Interviewer: The target is a single-stranded DNA-binding protein from Lachnospiraceae.

Its sequence: MKLYVFVKGISEAGEADQNRIDLIGYICKQPLYRETPLGKEITDILIAVNRKHRKSDYLPAICWYSNARLAAGLPVGTKVRAMGMIQSRIYVKGDSERTAYEVSIREMEVIE

The starting minibinder: EEDEPYYEFIFNIKKLKKAKELSGGIVEYSAEFQDIDIIVRSPEKFSDALESLSITASSKDGDAPALKIKD

Computed backbone of the complex, before any changes:
Amino acid sequence: MKLYVFVKGISEAGEADQNRIDLIGYICKQPLYRETPLGKEITDILIAVNRKHRKSDYLPAICWYSNARLAAGLPVGTKVRAMGMIQSRIYVKGDSERTAYEVSIREMEVIE
Amino acid sequence: EEDEPYYEFIFNIKKLKKAKELSGGIVEYSAEFQDIDIIVRSPEKFSDALESLSITASSKDGDAPALKIKD
């Protein structure tokens, strides 16, 4: 699994480390609420971002704690505004390890 | 003001490691973002003299996805 980035620009980095994504999109798959053994509340969501000519980009995302509880109740088609960071996660499928890339949501709100 | 769907990002990455030219003048680089190996595609060749880079993109900038996950 690979993450491809088509860039608008490349420049010399400043002093601050940056990892930020901002978005507006639609929930396009039923949210999956779960709790980890350590008591972390998480909800998996898939966000569709429409482009021109009926094209859409799909952003896998994970919500935490209060955002997880909010997301768990959202129907497919709900429009959200969010910000977060990109992260990787290792998971097991069958007898092999795989890497998933997803948006870790820091802030989210439902918008009309 | 409209709430049209979009996404945009900024990531700081380590030095670009490898360049390969694709059709249409696109240059493809291998790069590392924190613990994530990524492929960066740029409409222009970029100097490999820099040690730390910021990359930016927006879903509004073209027909191609700004972020794509491929198996």
């Amino acid at each position: 699994m690979k993450l491809y980035v088509f860039v608008k620009g490349i420049s010399e980095a400043g002093e601050a480390d940056q990892n930020r994504i901002d978005l507006i999109g639609y929930i396009c798959k039923q949210p999956l609420y779960r709790e980890t053994p350590l008591g972390k509340e998480i909800t998996d969501i898939l966000i569709a971002v429409n482009r021109k000519h009926r094209k859409s980009d799909y952003l896998p995302a994970i919500c935490w704690y209060s955002n997880a509880r909010l997301a768990a109740g959202l129907p497919v088609g709900t429009k959200v505004r969010a910000m977060g960071m990109i992260q990787s996660r290792i998971y097991v499928k069958g007898d092999s390890e795989r890497t998933a890339y997803e948006v870790s949501i820091r802030e989210m709100e439902v918008i009309e | 003001e409209e709430d049209e769907p979009y996404y945009e990002f900024i990531f700081n990455i380590k030095k670009l490691k490898k360049a390969k030219e694709l059709s249409g003048g696109i240059v493809e680089y291998s790069a590392e973002f924190q613990d994530i190996d990524i492929i960066v595609r740029s409409p222009e060749k970029f100097s490999d003299a820099l040690e730390s880079l910021s990359i930016t993109a927006s879903s509004k900038d073209g027909d191609a996805p700004a972020l794509k996950i491929k198996d």

Designer: Every structure and binding outcome here comes from computation rather than measurement.

Interviewer: The first mutant changes binder serine 54 to leucine and alanine 57 to serine. What happens?

Designer: Both sit in strand 5, where Ser54 pairs its backbone with target Ser11 and Ala57 only grazes target Phe6, Val7 and Lys8. The mutant ranks better and becomes the working design. Leu54 keeps the pairing and rests against target Gln18, while Ser57 hydrogen-bonds to the Phe6 backbone. Either addition could help, but their effects cannot be separated.

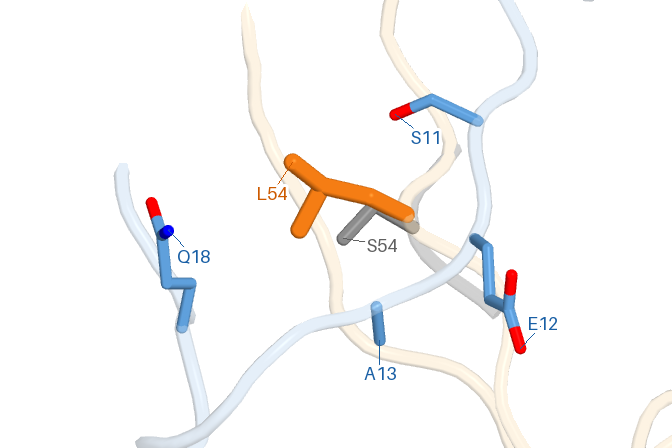
Serine 54 to leucine near target Ser11 and Gln18, with the old side chain gray, the new one orange and target residues blue. Here and below, any dashes link polar atoms that lie close in one sampled model; only those that persist from model to model count as bonds in the text.

Interviewer: What about proline 5 to serine?

Designer: This binder loop proline lies against target Tyr26 and Val49. Predicted binding is far weaker. Serine retains both contacts and bonds to the target's Asn50 backbone, but binder Asp3 loses its hold on target Lys79, Arg81 and Ile111. Proline's rigidity may keep that stretch in position.

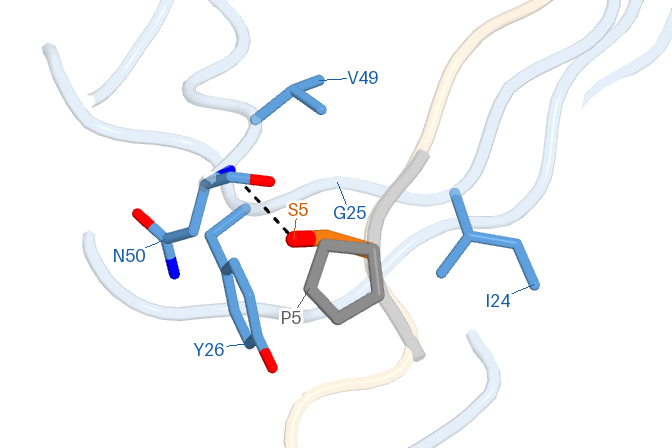
Proline 5 to serine, beside target Tyr26, Val49 and Asn50.

Interviewer: And alanine 66 to tyrosine?

Designer: Ala66, in a binder loop, pairs with the backbone of target Phe6. The mutant ranks far worse. Tyr66 instead pairs with target Tyr4 and leans against it, suggesting that the bulky ring shifts how this segment lines up.

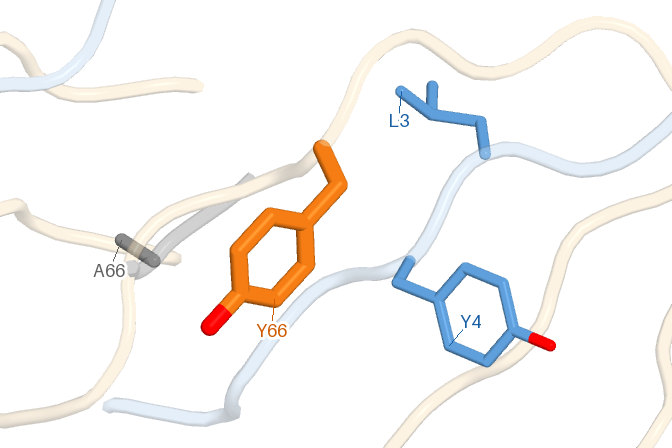
Alanine 66 to tyrosine near target Leu3 and Tyr4, with the old binder overlaid on the new pose.

Interviewer: Suppose proline 5 to serine comes with alanine 64 to leucine?

Designer: Pro5 touches target Tyr26 and Val49, and Ala64, also in a loop, touches target Phe6. The pair comes out behind in the prediction. Leu64 still meets Phe6, and the rearrangement around binder Ser5 and Asp3 recurs. The setback is smaller than with Ser5 alone, so leucine may compensate in part.

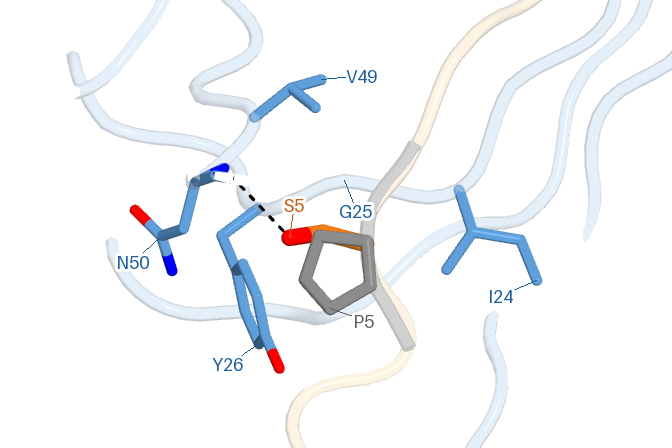
Proline 5 to serine in the double mutant, near target Tyr26, Val49 and Asn50.

Interviewer: How does glutamate 8 to histidine fare?

Designer: Glu8, in binder strand 1, pairs with the backbone of target Asp22, bringing two negative charges close. The mutation is expected to hurt a great deal. His8 keeps the pairing and removes the apparent repulsion, so the local contacts do not explain the result.

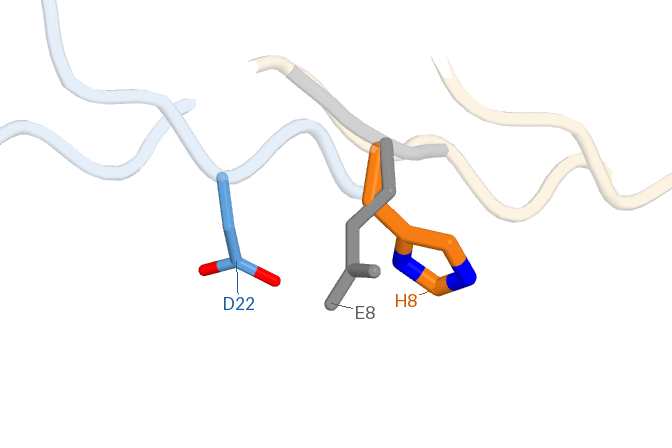
Glutamate 8 to histidine, next to target Asp22.

Interviewer: What of its neighbor, tyrosine 7 to lysine?

Designer: Tyr7 nestles against target Leu23, Val49, Asp57 and Leu59, and hydrogen-bonds to Asp57. This mutant is expected to be a much weaker binder. Lysine keeps Val49 and forms a salt bridge with Asp57, but loses both leucines and approaches the target's positive Arg51. The salt bridge probably cannot replace a ring covering a hydrophobic patch.

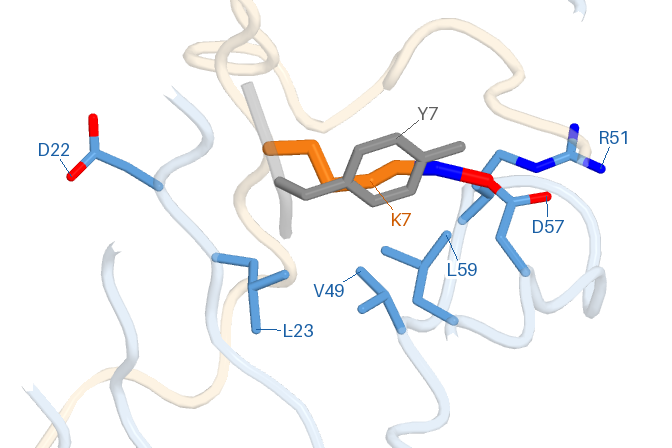
Tyrosine 7 to lysine among target Leu23, Val49, Arg51, Asp57 and Leu59.

Interviewer: What does serine 52 to aspartate do?

Designer: In the working design, this strand 5 serine only brushes target Glu12 and Ala13. The mutant ranks worse. Asp52 pairs with the Ala13 backbone, but binder Phe11 and Val40 lose contact with target Val5. A negative charge near Glu12 might be unfavorable, though the contacts show no clear cause.

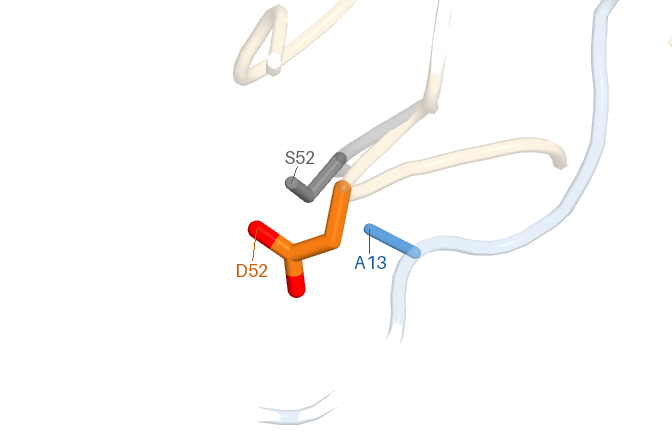
Serine 52 to aspartate, beside target Ala13.

Interviewer: And leucine 53 to tyrosine?

Designer: Leu53, on the same strand, rests on target Ile10. Predicted binding is stronger, so Tyr53 joins Leu54 and Ser57 in the working design. Tyrosine meets the same Ile10, and binder Val40 and Ser57 gain contact with target Val7. The broader ring may seat this region more snugly, although some contacts elsewhere disappear.

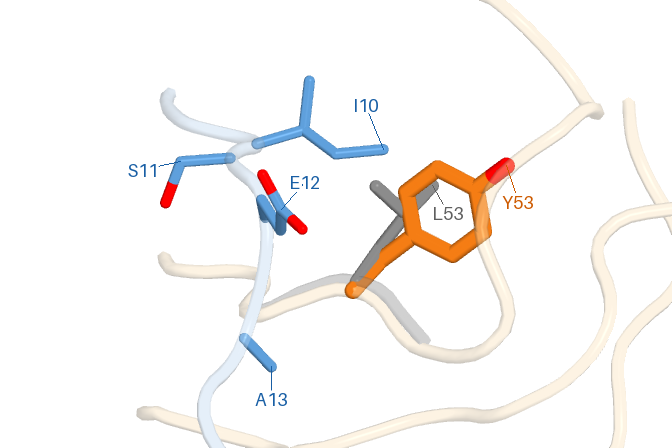
Leucine 53 to tyrosine, alongside target Ile10 through Ala13.

Interviewer: How about serine 42 to leucine with serine 52 to valine?

Designer: Ser42, in binder strand 4, hardly reaches target Val7, while Ser52 now pairs with the backbone of target Ala13. The mutant comes out far behind in the prediction. It has no reliable placement on the target, so there are no new contacts to interpret, and neither mutation can be singled out.

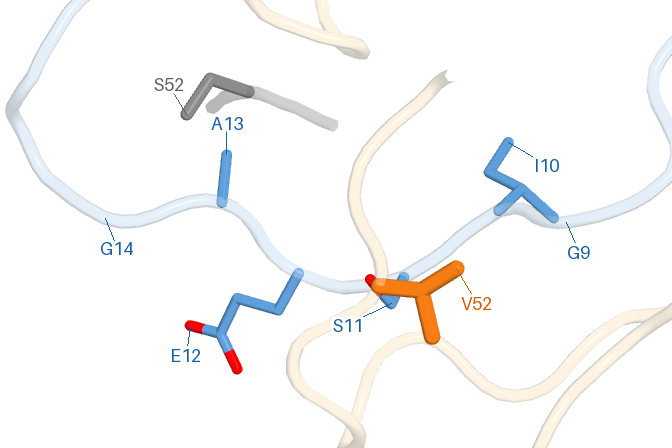
Serine 52 to valine near target Glu12 and Ala13, with the mutant overlaid on the earlier design's pose.

Interviewer: What happens with aspartate 35 to glycine?

Designer: This binder loop residue makes only glancing contact with target Ser88 and Tyr101. The mutant ranks far worse. Gly35 has no consistent partner, and binder Phe11 loses target Asn19. Glycine's flexibility may loosen a loop that positions other interface residues.

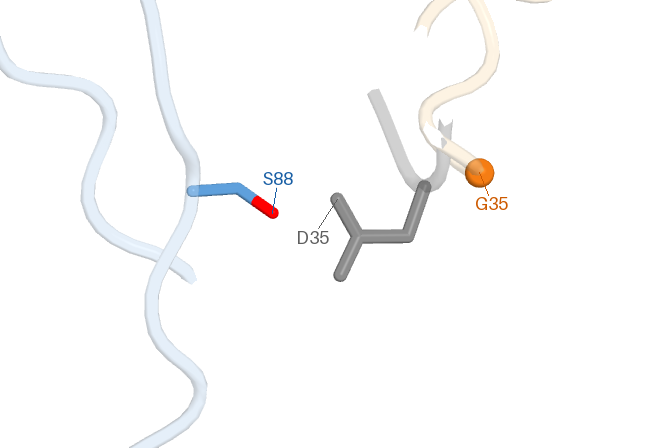
Aspartate 35 to glycine, near target Ser88.

Interviewer: And lysine 14 to glycine with isoleucine 69 to threonine?

Designer: Lys14, in strand 1, skims target Asp17, and Ile69, in strand 6, sits against target Met1, Pro60 and Tyr101. Together the mutations are expected to hurt. Gly14 makes no lasting contact, and Thr69 keeps Met1 and Tyr101 but loses Pro60. Reduced hydrophobic packing or a floppier strand could each be responsible.

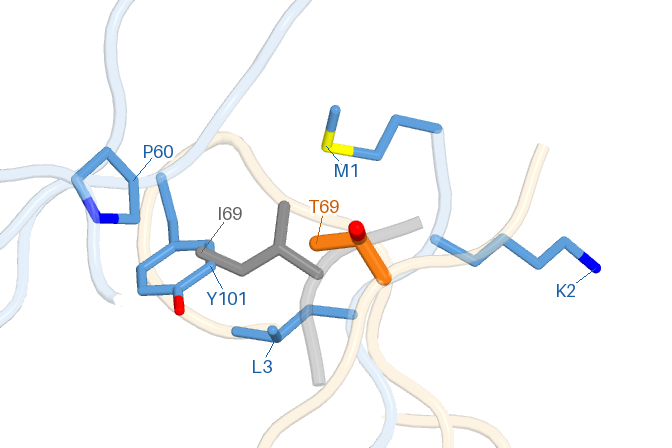
Isoleucine 69 to threonine among target Met1, Pro60 and Tyr101.

Interviewer: What about tyrosine 6 to leucine?

Designer: Tyr6, in binder strand 1, both pairs with target Ile24 and lies against it. Predicted binding is much weaker. Leucine preserves the backbone pairing but touches target Asn50 instead of covering Ile24, and binder Asp3 loses its salt bridge to target Arg81. The ring seems to help anchor this end of the strand.

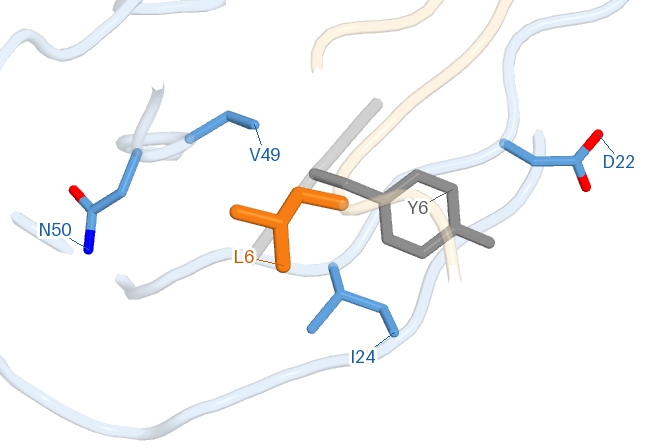
Tyrosine 6 to leucine, near target Ile24 and Asn50.

Interviewer: How does phenylalanine 33 to lysine turn out?

Designer: Phe33 reaches from a binder loop to target Asn19 and Ile86. The mutant is expected to be a far weaker binder, and its position on the target is uncertain. A charged side chain is plausibly a poor substitute for a ring beside hydrophobic Ile86.

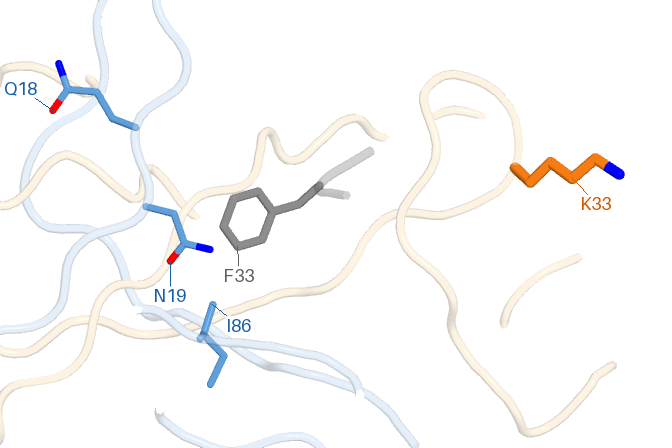
Phenylalanine 33 to lysine near target Asn19 and Ile86, superimposed on the earlier design's pose.

Interviewer: And phenylalanine 33 to alanine?

Designer: This takes the same ring away from target Asn19 and Ile86. It ranks worse than the working design, though less severely than lysine. Ala33 has no stable contact, while binder Gln34 picks up the target's Gln18 backbone and leans on Asn19. Leaving a gap here apparently costs less than introducing a charge.

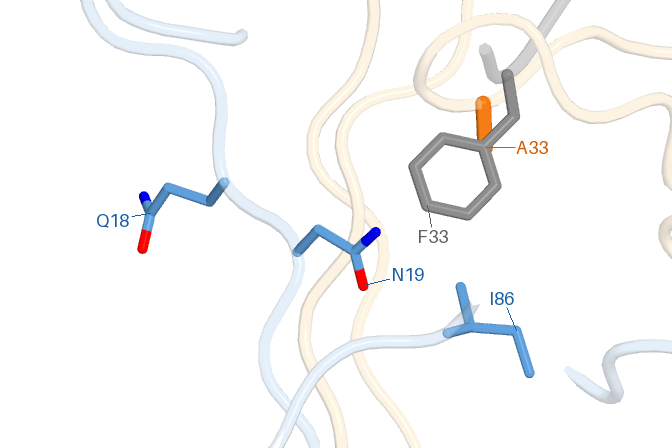
Phenylalanine 33 to alanine, beside target Gln18, Asn19 and Ile86.

Interviewer: What if phenylalanine 33 to tryptophan accompanies isoleucine 39 to glycine?

Designer: Phe33 has those same partners, and Ile39, in strand 4, pairs with the backbones of target Leu3 and Val5 while touching Tyr4. The combination is expected to hurt greatly, and no dependable complex emerges. Tryptophan may be too large, or glycine may destabilize the strand, but this mutant cannot distinguish the two.

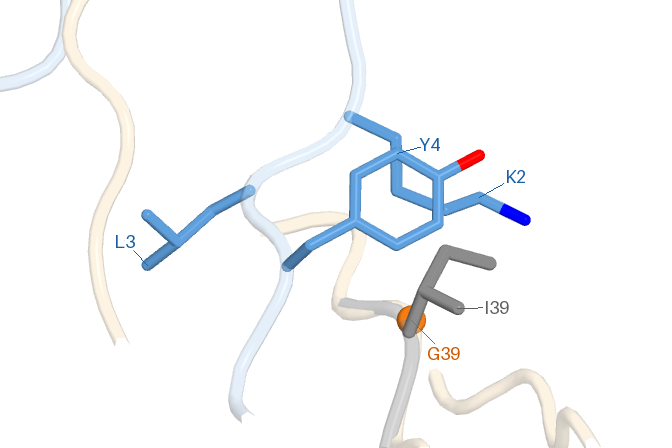
Isoleucine 39 to glycine, near target Lys2, Leu3 and Tyr4.

Interviewer: What does phenylalanine 11 to tyrosine do?

Designer: Phe11, in binder strand 1, tucks against target Val5, Asn19 and Ile86. The mutant falls far behind in the prediction and cannot be placed with confidence. Tyrosine adds only a hydroxyl, so this largely hydrophobic site may lack room or a hydrogen-bond partner for it.

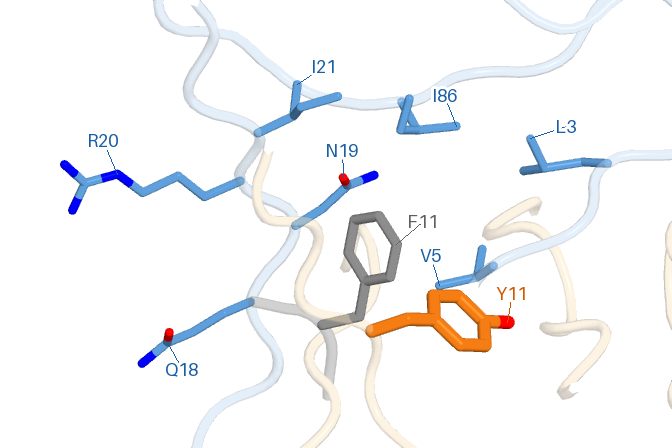
Phenylalanine 11 to tyrosine among target Val5, Asn19 and Ile86.

Interviewer: Which design ranks best overall?

Designer: The one carrying serine 54 to leucine, alanine 57 to serine and leucine 53 to tyrosine. It ranks far better than the start, and its interface is predicted with confidence.

Its sequence: EEDEPYYEFIFNIKKLKKAKELSGGIVEYSAEFQDIDIIVRSPEKFSDALESYLITSSSKDGDAPALKIKD

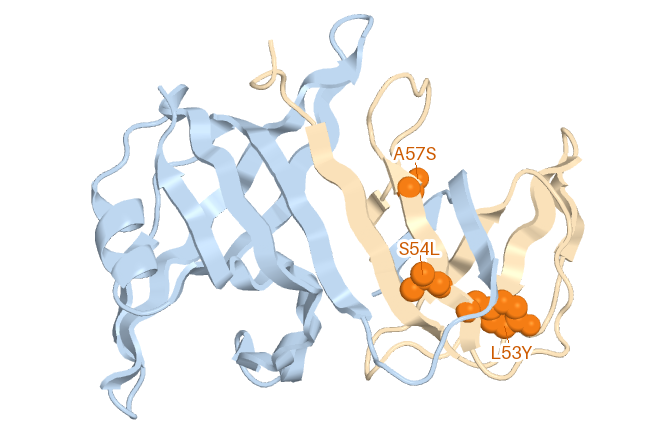
The whole final complex, with the target pale blue, the binder pale orange and side chains that differ from the start as orange spheres.

Interviewer: So what does this target want from a binder?

Designer: The predictions favor backbone pairing through binder strands 1, 4, 5 and 6, reinforced by side chains that cover hydrophobic patches. They prefer aromatic rings at several binder positions: Tyr6 on target Ile24, Tyr7 on target Leu23, Val49 and Leu59, Phe11 and Phe33 around target Ile86, and Tyr53 on target Ile10. Leu54 and Ser57 are favored as a pair, adding packing and a hydrogen bond.

In the binder's loops, they favor keeping rigid Pro5, small Ala66 and Asp35, despite that aspartate's scant contact. Glutamate also ranks above histidine at position 8, even beside a like charge. They argue against lysine at 7 or 33, leucine at 6, aspartate at 52 and even an added hydroxyl at 11. Every mutant introducing glycine ranks lower, though only position 35 isolates that effect. Above all, the predictions favor preserving the aromatic packing and the backbone shape that presents it.